A binder at this site on a GNAT family acetyltransferase faced a mixed chemical problem. An exposed strand offered backbone groups for hydrogen bonding, while the surface around it combined nonpolar side chains, which favor burial, with charged ones, which are costly to take out of water without a partner.

The target sequence was: MITKMGVPFNGLAGAGFSGSYKGMRFFMKTYDKENISVFVYPEPYNFENTKDENKEKVEFPYTHEGVDQCIDWLNQKYIDDKDKWDEAFNSRMNAE

The starting binder, a nanobody, was: EVQLVESGGGVVQPGRSLRLSCAASGFTFSKSVMHWVRQAPGKGLEWIGYILTNGFALYNPSLKSLVTISRDDSTNTLYLQMNSLRAEDTAIYYCAKSKTPYPYSYSLSYLEYWGKGTLVTVSS

Modelled complex:
């Protein structure tokens, strides 16, 4: 599952963090230093090149506890929509 | 003996997709953090991202290329999926093994074994 992995708290105010876990992509950043915006979307494209209709967004406070909430939410989204993420993962890994 | 062998490179038109593979041997792949790095002609090394042992990947936040890193521990293979390729994606692509299970910095100095690279040329 996705872990905190020493994500530098201050880096959220910069370029943000882009990652993926088994077909689920995410992007997290603070735009206002009050909230962390967290987005999930399926592979294969990054945040900029994924249509907004394919993104789900939530916000948590821009605090260390808020980062923990972001990670918990991401892990729950992975579990809840696992078939969706597995389909995206298999379509990108397999030659179709 | 540790070996990392990249494959899948070649000449490809802009807008196309390409998947690179890295076959690993001589170490416990499933317990290793793996990286992709590239070097464009006349440029320095550019870190693409890493993938942890559980399959979590993190990407260079400055990278504009459309890439996805994945791994298959049953075949000891690391992958780099590249989509919507552009001329600026032309580079030698390397896979690399980290010294530690996970780096705390994104410094290339923590990469202990490197493949010899595979060339991707994006040209019309």
């Amino acid at each position: 599952m996705i872990t905190k992995m020493g994500v530098p708290f201050n880096g959220l105010a910069g370029a943000g963090f882009s990652g993926s876990y088994k077909g689920m992509r995410f992007f997290m950043k603070t735009y206002d230093k009050e909230n962390i915006s967290v987005f999930v979307y399926p592979e294969p494209y990054n945040f900029e090149n994924t249509k907004d209709e394919n993104k789900e967004k939530v916000e948590f406070p821009y605090t260390h506890e808020g980062v923990d909430q972001c990670i918990d939410w991401l892990n729950q989204k992975y579990i809840d929509d696992k078939d969706k993420w597995d389909e995206a993962f298999n379509s990108r890994m397999n030659a179709e | 003996e540790v070996q990392l062998v990249e494959s899948g490179g070649g000449v490809v038109q802009p807008g196309r997709s390409l998947r690179l593979s890295c076959a690993a041997s001589g170490f416990t792949f499933s317990k290793s953090v793996m990286h992709w790095v590239r070097q464009a002609p006349g440029k320095g090394l550019e870190w693409i991202g890493y993938i942890l042992t559980n399959g979590f990947a993190l990407y260079n936040p400055s990278l504009k290329s459309l890439v996805t890193i994945s791994r298959d521990d049953s075949t000891n293979t690391l992958y780099l999926q590249m989509n919507s390729l552009r001329a600026e994606d032309t580079a030698i692509y390397y896979c690399a093994k980290s010294k530690t299970p996970y780096p705390y910095s994104y410094s290339l100095s923590y990469l202990e074994y490197w493949g010899k690279g595979t060339l991707v040329t994006v040209s019309s």

All structures and binding outcomes here came from computational prediction, and none from experiment. Residues are numbered sequentially along each chain, not by an antibody scheme.

At the start, the binder's CDR2 lay along that strand, with A57 and Y59 forming backbone hydrogen bonds to target S20 and S18. Beside it, framework residues 66 to 68 met target R25 and the loop from E43 to N49. Each mutant was made from the best design so far, called the parent, and compared with it.

Substituting F to S at position 56, in CDR2, was predicted to impair binding. The phenylalanine had rested against a largely nonpolar patch of target I2, M5, Y21 and F26. The mutant could not be placed reliably on the target, so lost packing was only a possible explanation. The parent was kept.

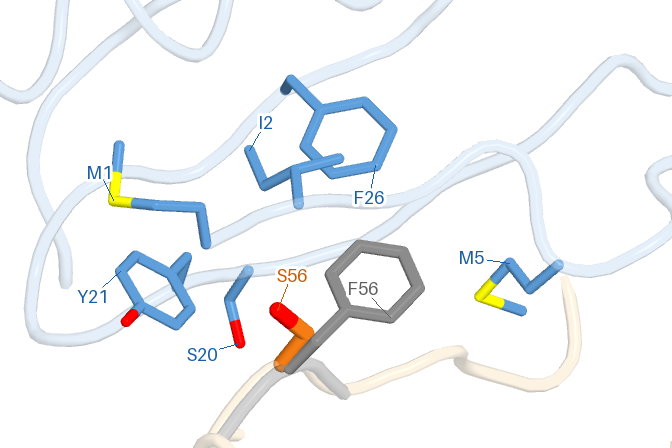
F to S at position 56, laid onto the parent's pose, with the old side chain gray, the new one orange and target residues including I2, M5, Y21 and F26 blue. Each close-up shows one of several predicted models, with close polar atoms joined by dashes; some don't hold up in repeat predictions, and the text doesn't count them.

L to K at position 58, also in CDR2, was predicted to impair binding and was dropped. Leucine had lain against target F17, whereas the lysine mutant had no dependable pose. A charged amine was plausibly a poor replacement for hydrocarbon on this nonpolar surface.

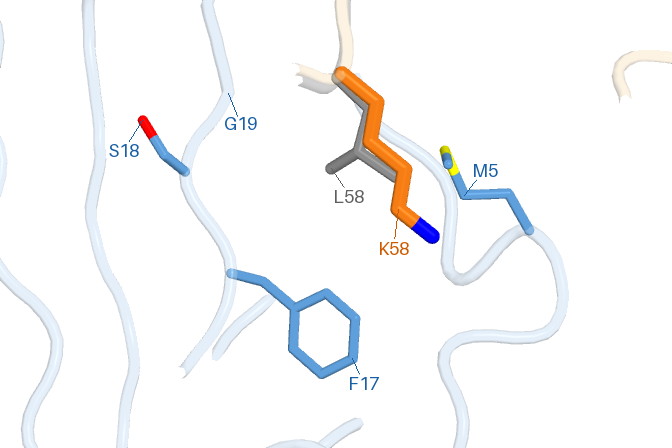
L to K at position 58, overlaid on the parent's pose beside target M5, F17, S18 and G19.

The next mutant combined G to M at position 55 with Y to H at position 59, and the pair was predicted to impair binding. Binder G55 had only grazed target S20, Y21 and K22. Y59, beyond its backbone pairing, had packed against target G19, S20 and R25 and hydrogen bonded to S20. The shorter histidine may not have replaced those contacts, but the pose was uncertain and neither substitution was isolated. Both were discarded.

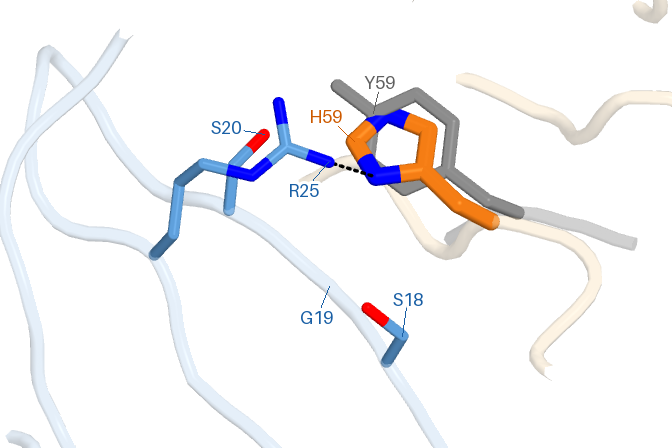
Y to H at position 59, with target S18, G19, S20 and R25.

With F to Y at position 56 and A to S at position 57, predicted binding was impaired, and the parent stayed. Each substitution added a hydroxyl, one to the ring on the target's nonpolar patch and the other beside the backbone bond to target S20. Burying an unpaired hydroxyl is costly, although no trustworthy pose showed whether that happened here.

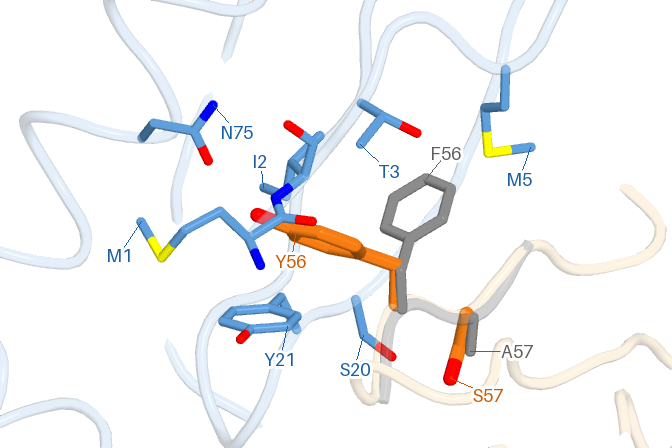
F to Y at position 56 and A to S at position 57, on the parent's pose near target I2, M5, S20 and Y21.

F to L at position 56, together with L to D at position 58, was predicted to impair binding and was not retained. The old residues had covered the nonpolar patch and target F17, and the new contacts could not be assigned. Since lysine alone at position 58 had also fared poorly, charge there was a reasonable suspect, though the smaller residue at 56 may have contributed.

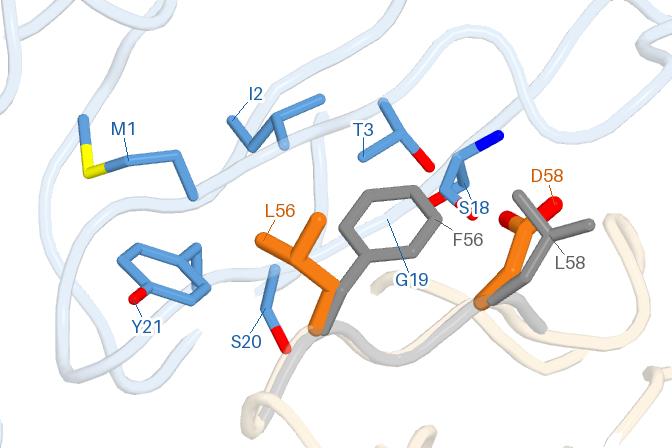
F to L at position 56 and L to D at position 58, on the parent's pose near target I2, S18, G19 and Y21.

A mutant carrying N to D at position 54 in CDR2 and Y to G at position 110 in CDR3 was predicted to bind less well. Binder N54 had only brushed target M1, Y21 and K22, and Y110 had made no consistent contact. Such marginal contacts did not explain the result, and the mutant, which lacked a clear pose, was set aside.

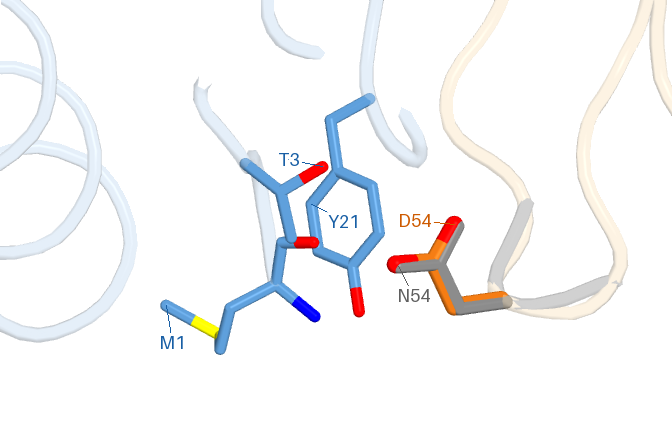
N to D at position 54, overlaid on the parent's pose with target M1, T3 and Y21.

Pairing N to D at position 54 with Y to G at position 106, in CDR3, was also predicted to impair binding. Binder Y106 had lain at the fringe of target P8 and F17, and the mutant's placement was again uncertain. The shared aspartate might have been responsible, but both mutants also traded a CDR3 tyrosine for glycine, which can loosen a loop. The parent was unchanged.

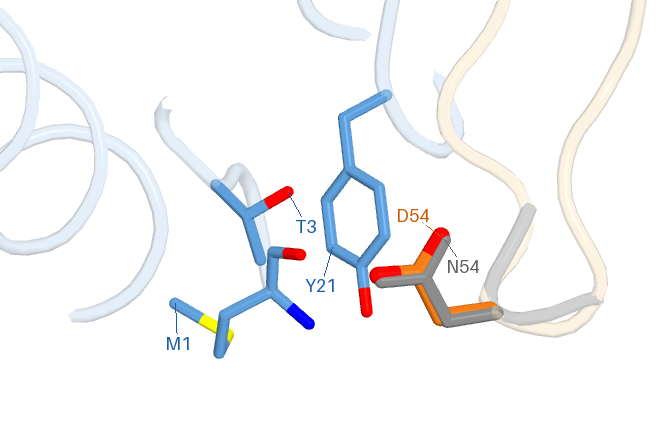
Target M1, T3 and Y21 around N to D at position 54, shown on the parent's pose.

On its own, Y to Q at position 59 was predicted to impair binding and was rejected. Glutamine could in principle keep the backbone bond to target S18, but it had no ring to lay against target G19, S20 and R25. Although no reliable pose emerged, the result suggested that the side chain mattered here as well as the backbone.

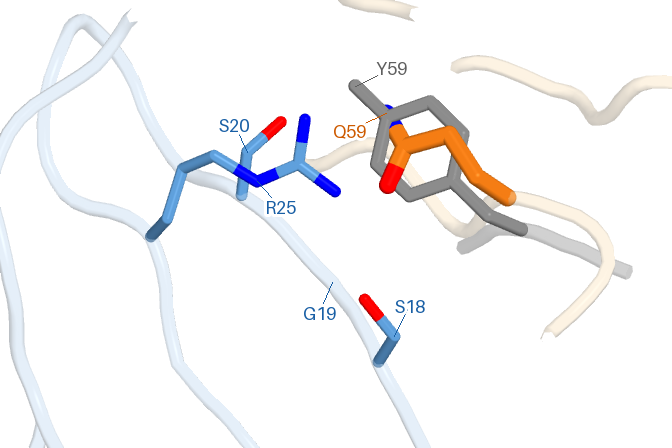
Y to Q at position 59, laid onto the parent's pose beside target S18, G19, S20 and R25.

Y to N at position 50 and F to G at position 56, both in CDR2, left predicted binding about the same. Position 50 lost its faint contact with target M5, and G56 merely skimmed target S20 and Y21. Elsewhere, binder Y59 gained packing against target S18, while P103 and Y104 of CDR3 settled against target M5 and G6. These gains may have offset the missing ring, which was evidently dispensable in this context. The mutant did not replace the parent.

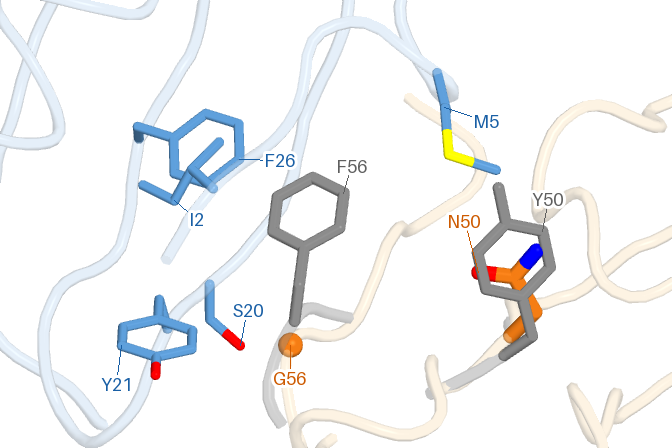
F to G at position 56 and Y to N at position 50, with target I2, M5, S20, Y21 and F26.

When F to G at position 56 came with N to K at position 54, the pair was predicted to impair binding and was dropped. The ring was again removed from the nonpolar patch, but this time no convincing pose formed. Lysine may have been repelled by nearby target K22. The contrast between the two glycine mutants showed how much an accompanying substitution could matter.

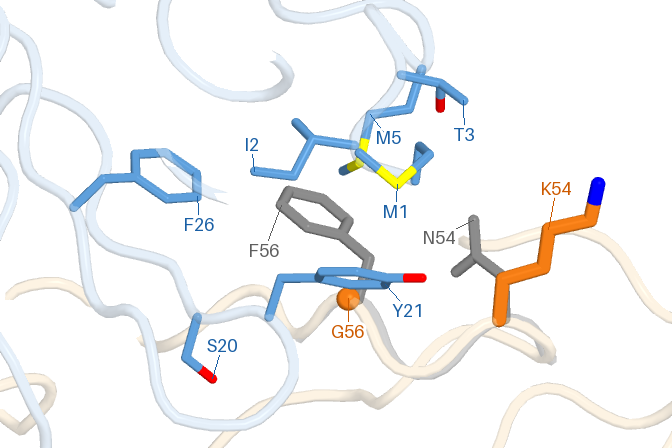
F to G at position 56 and N to K at position 54, on the parent's pose near target M1, I2, M5, Y21 and F26.

A to T at position 57 with Y to D at position 59 was predicted to make little difference to binding. Both backbone bonds to the strand survived, and threonine added hydrogen bonding to target S20. Aspartate exchanged the tyrosine's side-chain contacts for packing against target S18 and a salt bridge with R25, while binder V67 and T68 lost their hydrogen bonds to that arginine. The gains and losses appeared to cancel, and the parent remained.

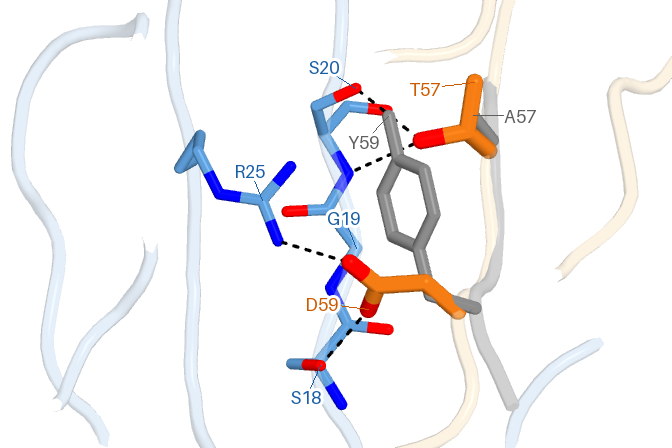
Y to D at position 59 and A to T at position 57, with target S18, G19, S20 and R25.

The substitution of F to V at position 56 was predicted to impair binding and was not kept. Valine is nonpolar but short and branched near the backbone, so it may have covered target I2, M5, Y21 and F26 poorly, with no compensation elsewhere. Its own contacts remained unresolved.

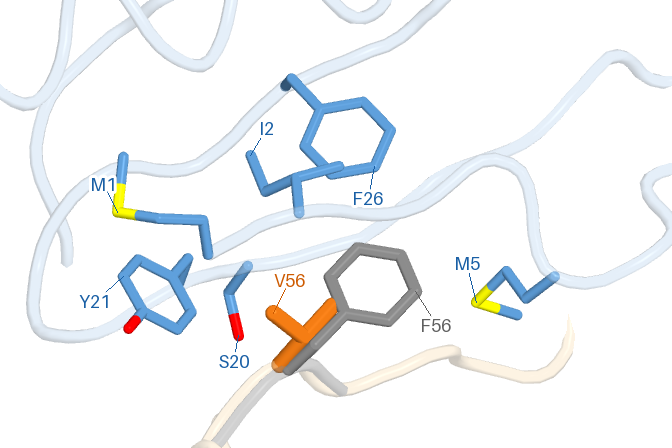
F to V at position 56, overlaid on the parent's pose among target I2, M5, Y21 and F26.

G to E at position 55, in CDR2, was predicted to improve binding. Where glycine had hardly reached the target, glutamate packed against K22, a loop residue just past the target strand. Its length and negative charge probably suited that lysine, although no salt bridge appeared in this model. Binder T68 also gained a hydrogen bond to target E43, and Y102 came against target M5. This mutant became the parent.

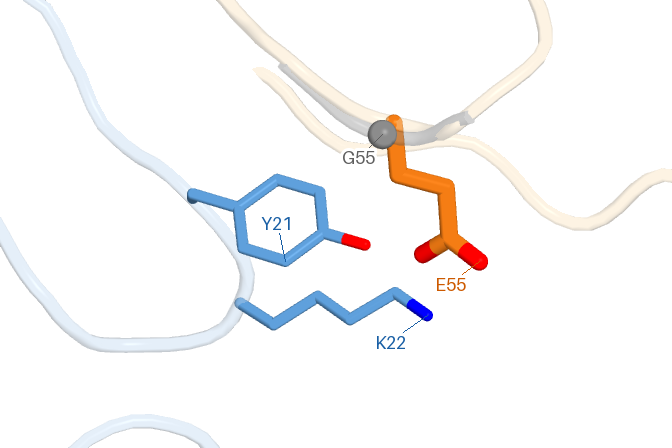
G to E at position 55, beside target Y21 and K22.

On that background, F to M at position 56 and S to Y at position 105 were together predicted to improve binding. In this parent, F56 had contacted target I2 and F26, and flexible methionine kept both while adding T3. In CDR3, tyrosine reached target F17, where serine had made no lasting contact. Binder E55 now formed a salt bridge with target K22, L58 met target F26 and Q81 met target R92, although Y102 left target M5. Neither substitution could be credited alone, and both were carried forward.

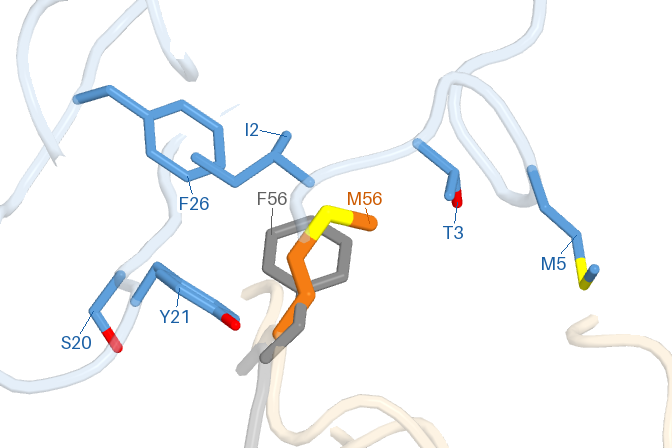
F to M at position 56, with target I2, T3, M5, Y21 and F26.

Combining L to T at position 58 with P to L at position 103, in CDR3, was predicted to impair binding. Binder L58 had packed against target G6 and F26, whereas threonine touched F17 instead. Proline had sat against target M5 and G6, and its replacement made no stable contact. New packing elsewhere, of binder M56, Y59 and Y105 against target F17, S18 and P8 respectively, apparently did not make up the difference. The parent was retained.

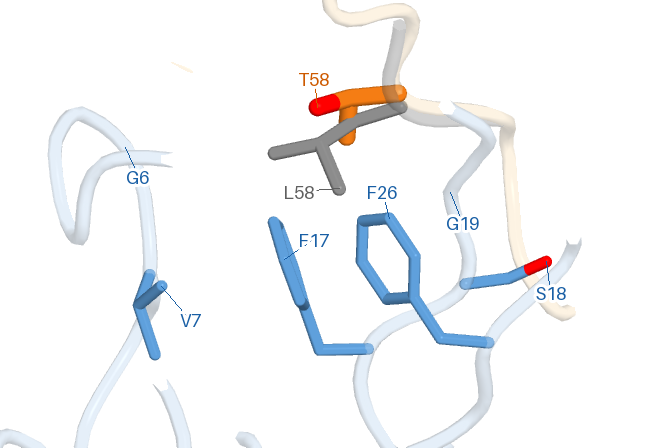
L to T at position 58, with target G6, F17, G19 and F26.

N to P at position 54 together with L to F at position 58 was predicted to improve binding greatly. Phenylalanine spanned target F17, G19 and F26, where leucine had met G6 and F26. A flat ring plausibly suited the space above a glycine between aromatic neighbors. Proline gave up the asparagine's hydrogen bond to the backbone of target M1 and only lightly touched F89 and R92, though it may have stiffened CDR2.

The pose also shifted. Binder framework S17 packed against target A95 and hydrogen bonded to the backbone of E96, and binder R19 bonded to the backbone of target M93. Meanwhile, binder E55 lost its salt bridge, M56 its contact with target F26, and Y59 its hydrogen bond to target S20. The gain could not be assigned to either substitution alone, and both were kept.

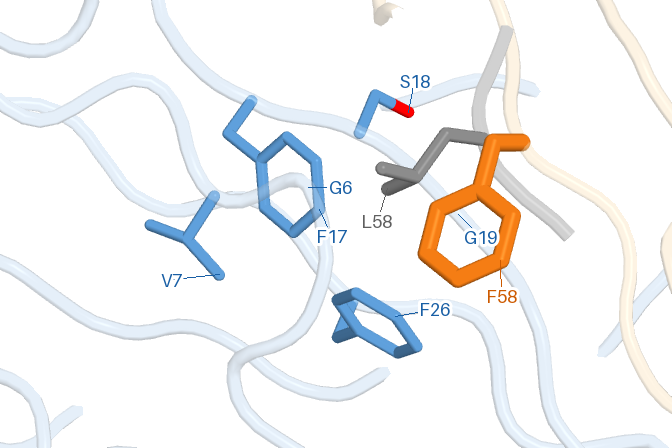
L to F at position 58, with target G6, F17, G19 and F26.

That mutant was the best design overall, with a confidently modelled interface and far better predicted binding than the start. It carried the new residues P54, E55, M56, F58 and Y105, and its sequence was: EVQLVESGGGVVQPGRSLRLSCAASGFTFSKSVMHWVRQAPGKGLEWIGYILTPEMAFYNPSLKSLVTISRDDSTNTLYLQMNSLRAEDTAIYYCAKSKTPYPYYYSLSYLEYWGKGTLVTVSS

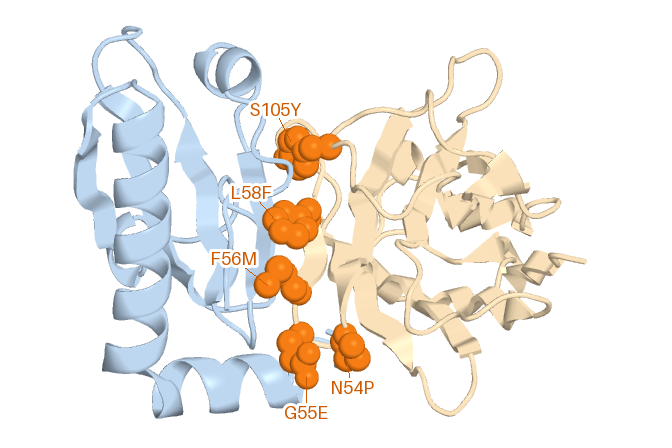
The whole final complex, with the target pale blue, the binder pale orange and the side chains that differ from the start as orange spheres.

Taken together, the predictions favored a binder whose CDR2 paired with the target strand through the backbone at positions 57 and 59. Around that pairing, they favored glutamate at 55 beside target K22, the only improvement isolated in a single substitution. They also favored a sizable nonpolar residue at 56 against target I2 and Y21, phenylalanine at 58 over target F17, G19 and F26 in company with proline at 54, and tyrosine at 59 against target R25. Support came from CDR3, with Y102 and P103 on target M5 and Y105 on target P8 and F17. The framework contributed too, with positions 66 to 68 meeting target Y45 and R25, and positions 17, 19, 70, 81 and 83 along the target's C-terminal tail.

The predictions disfavored charge at binder position 58, serine or valine alone at 56, and glutamine at 59. Glycine at 56 and aspartate at 59 were tolerated in particular combinations but brought no advantage. Mutants with a charged residue at 54, or without P103, Y106 or Y110, were also predicted to bind less well, although each carried another substitution that could have shared the blame.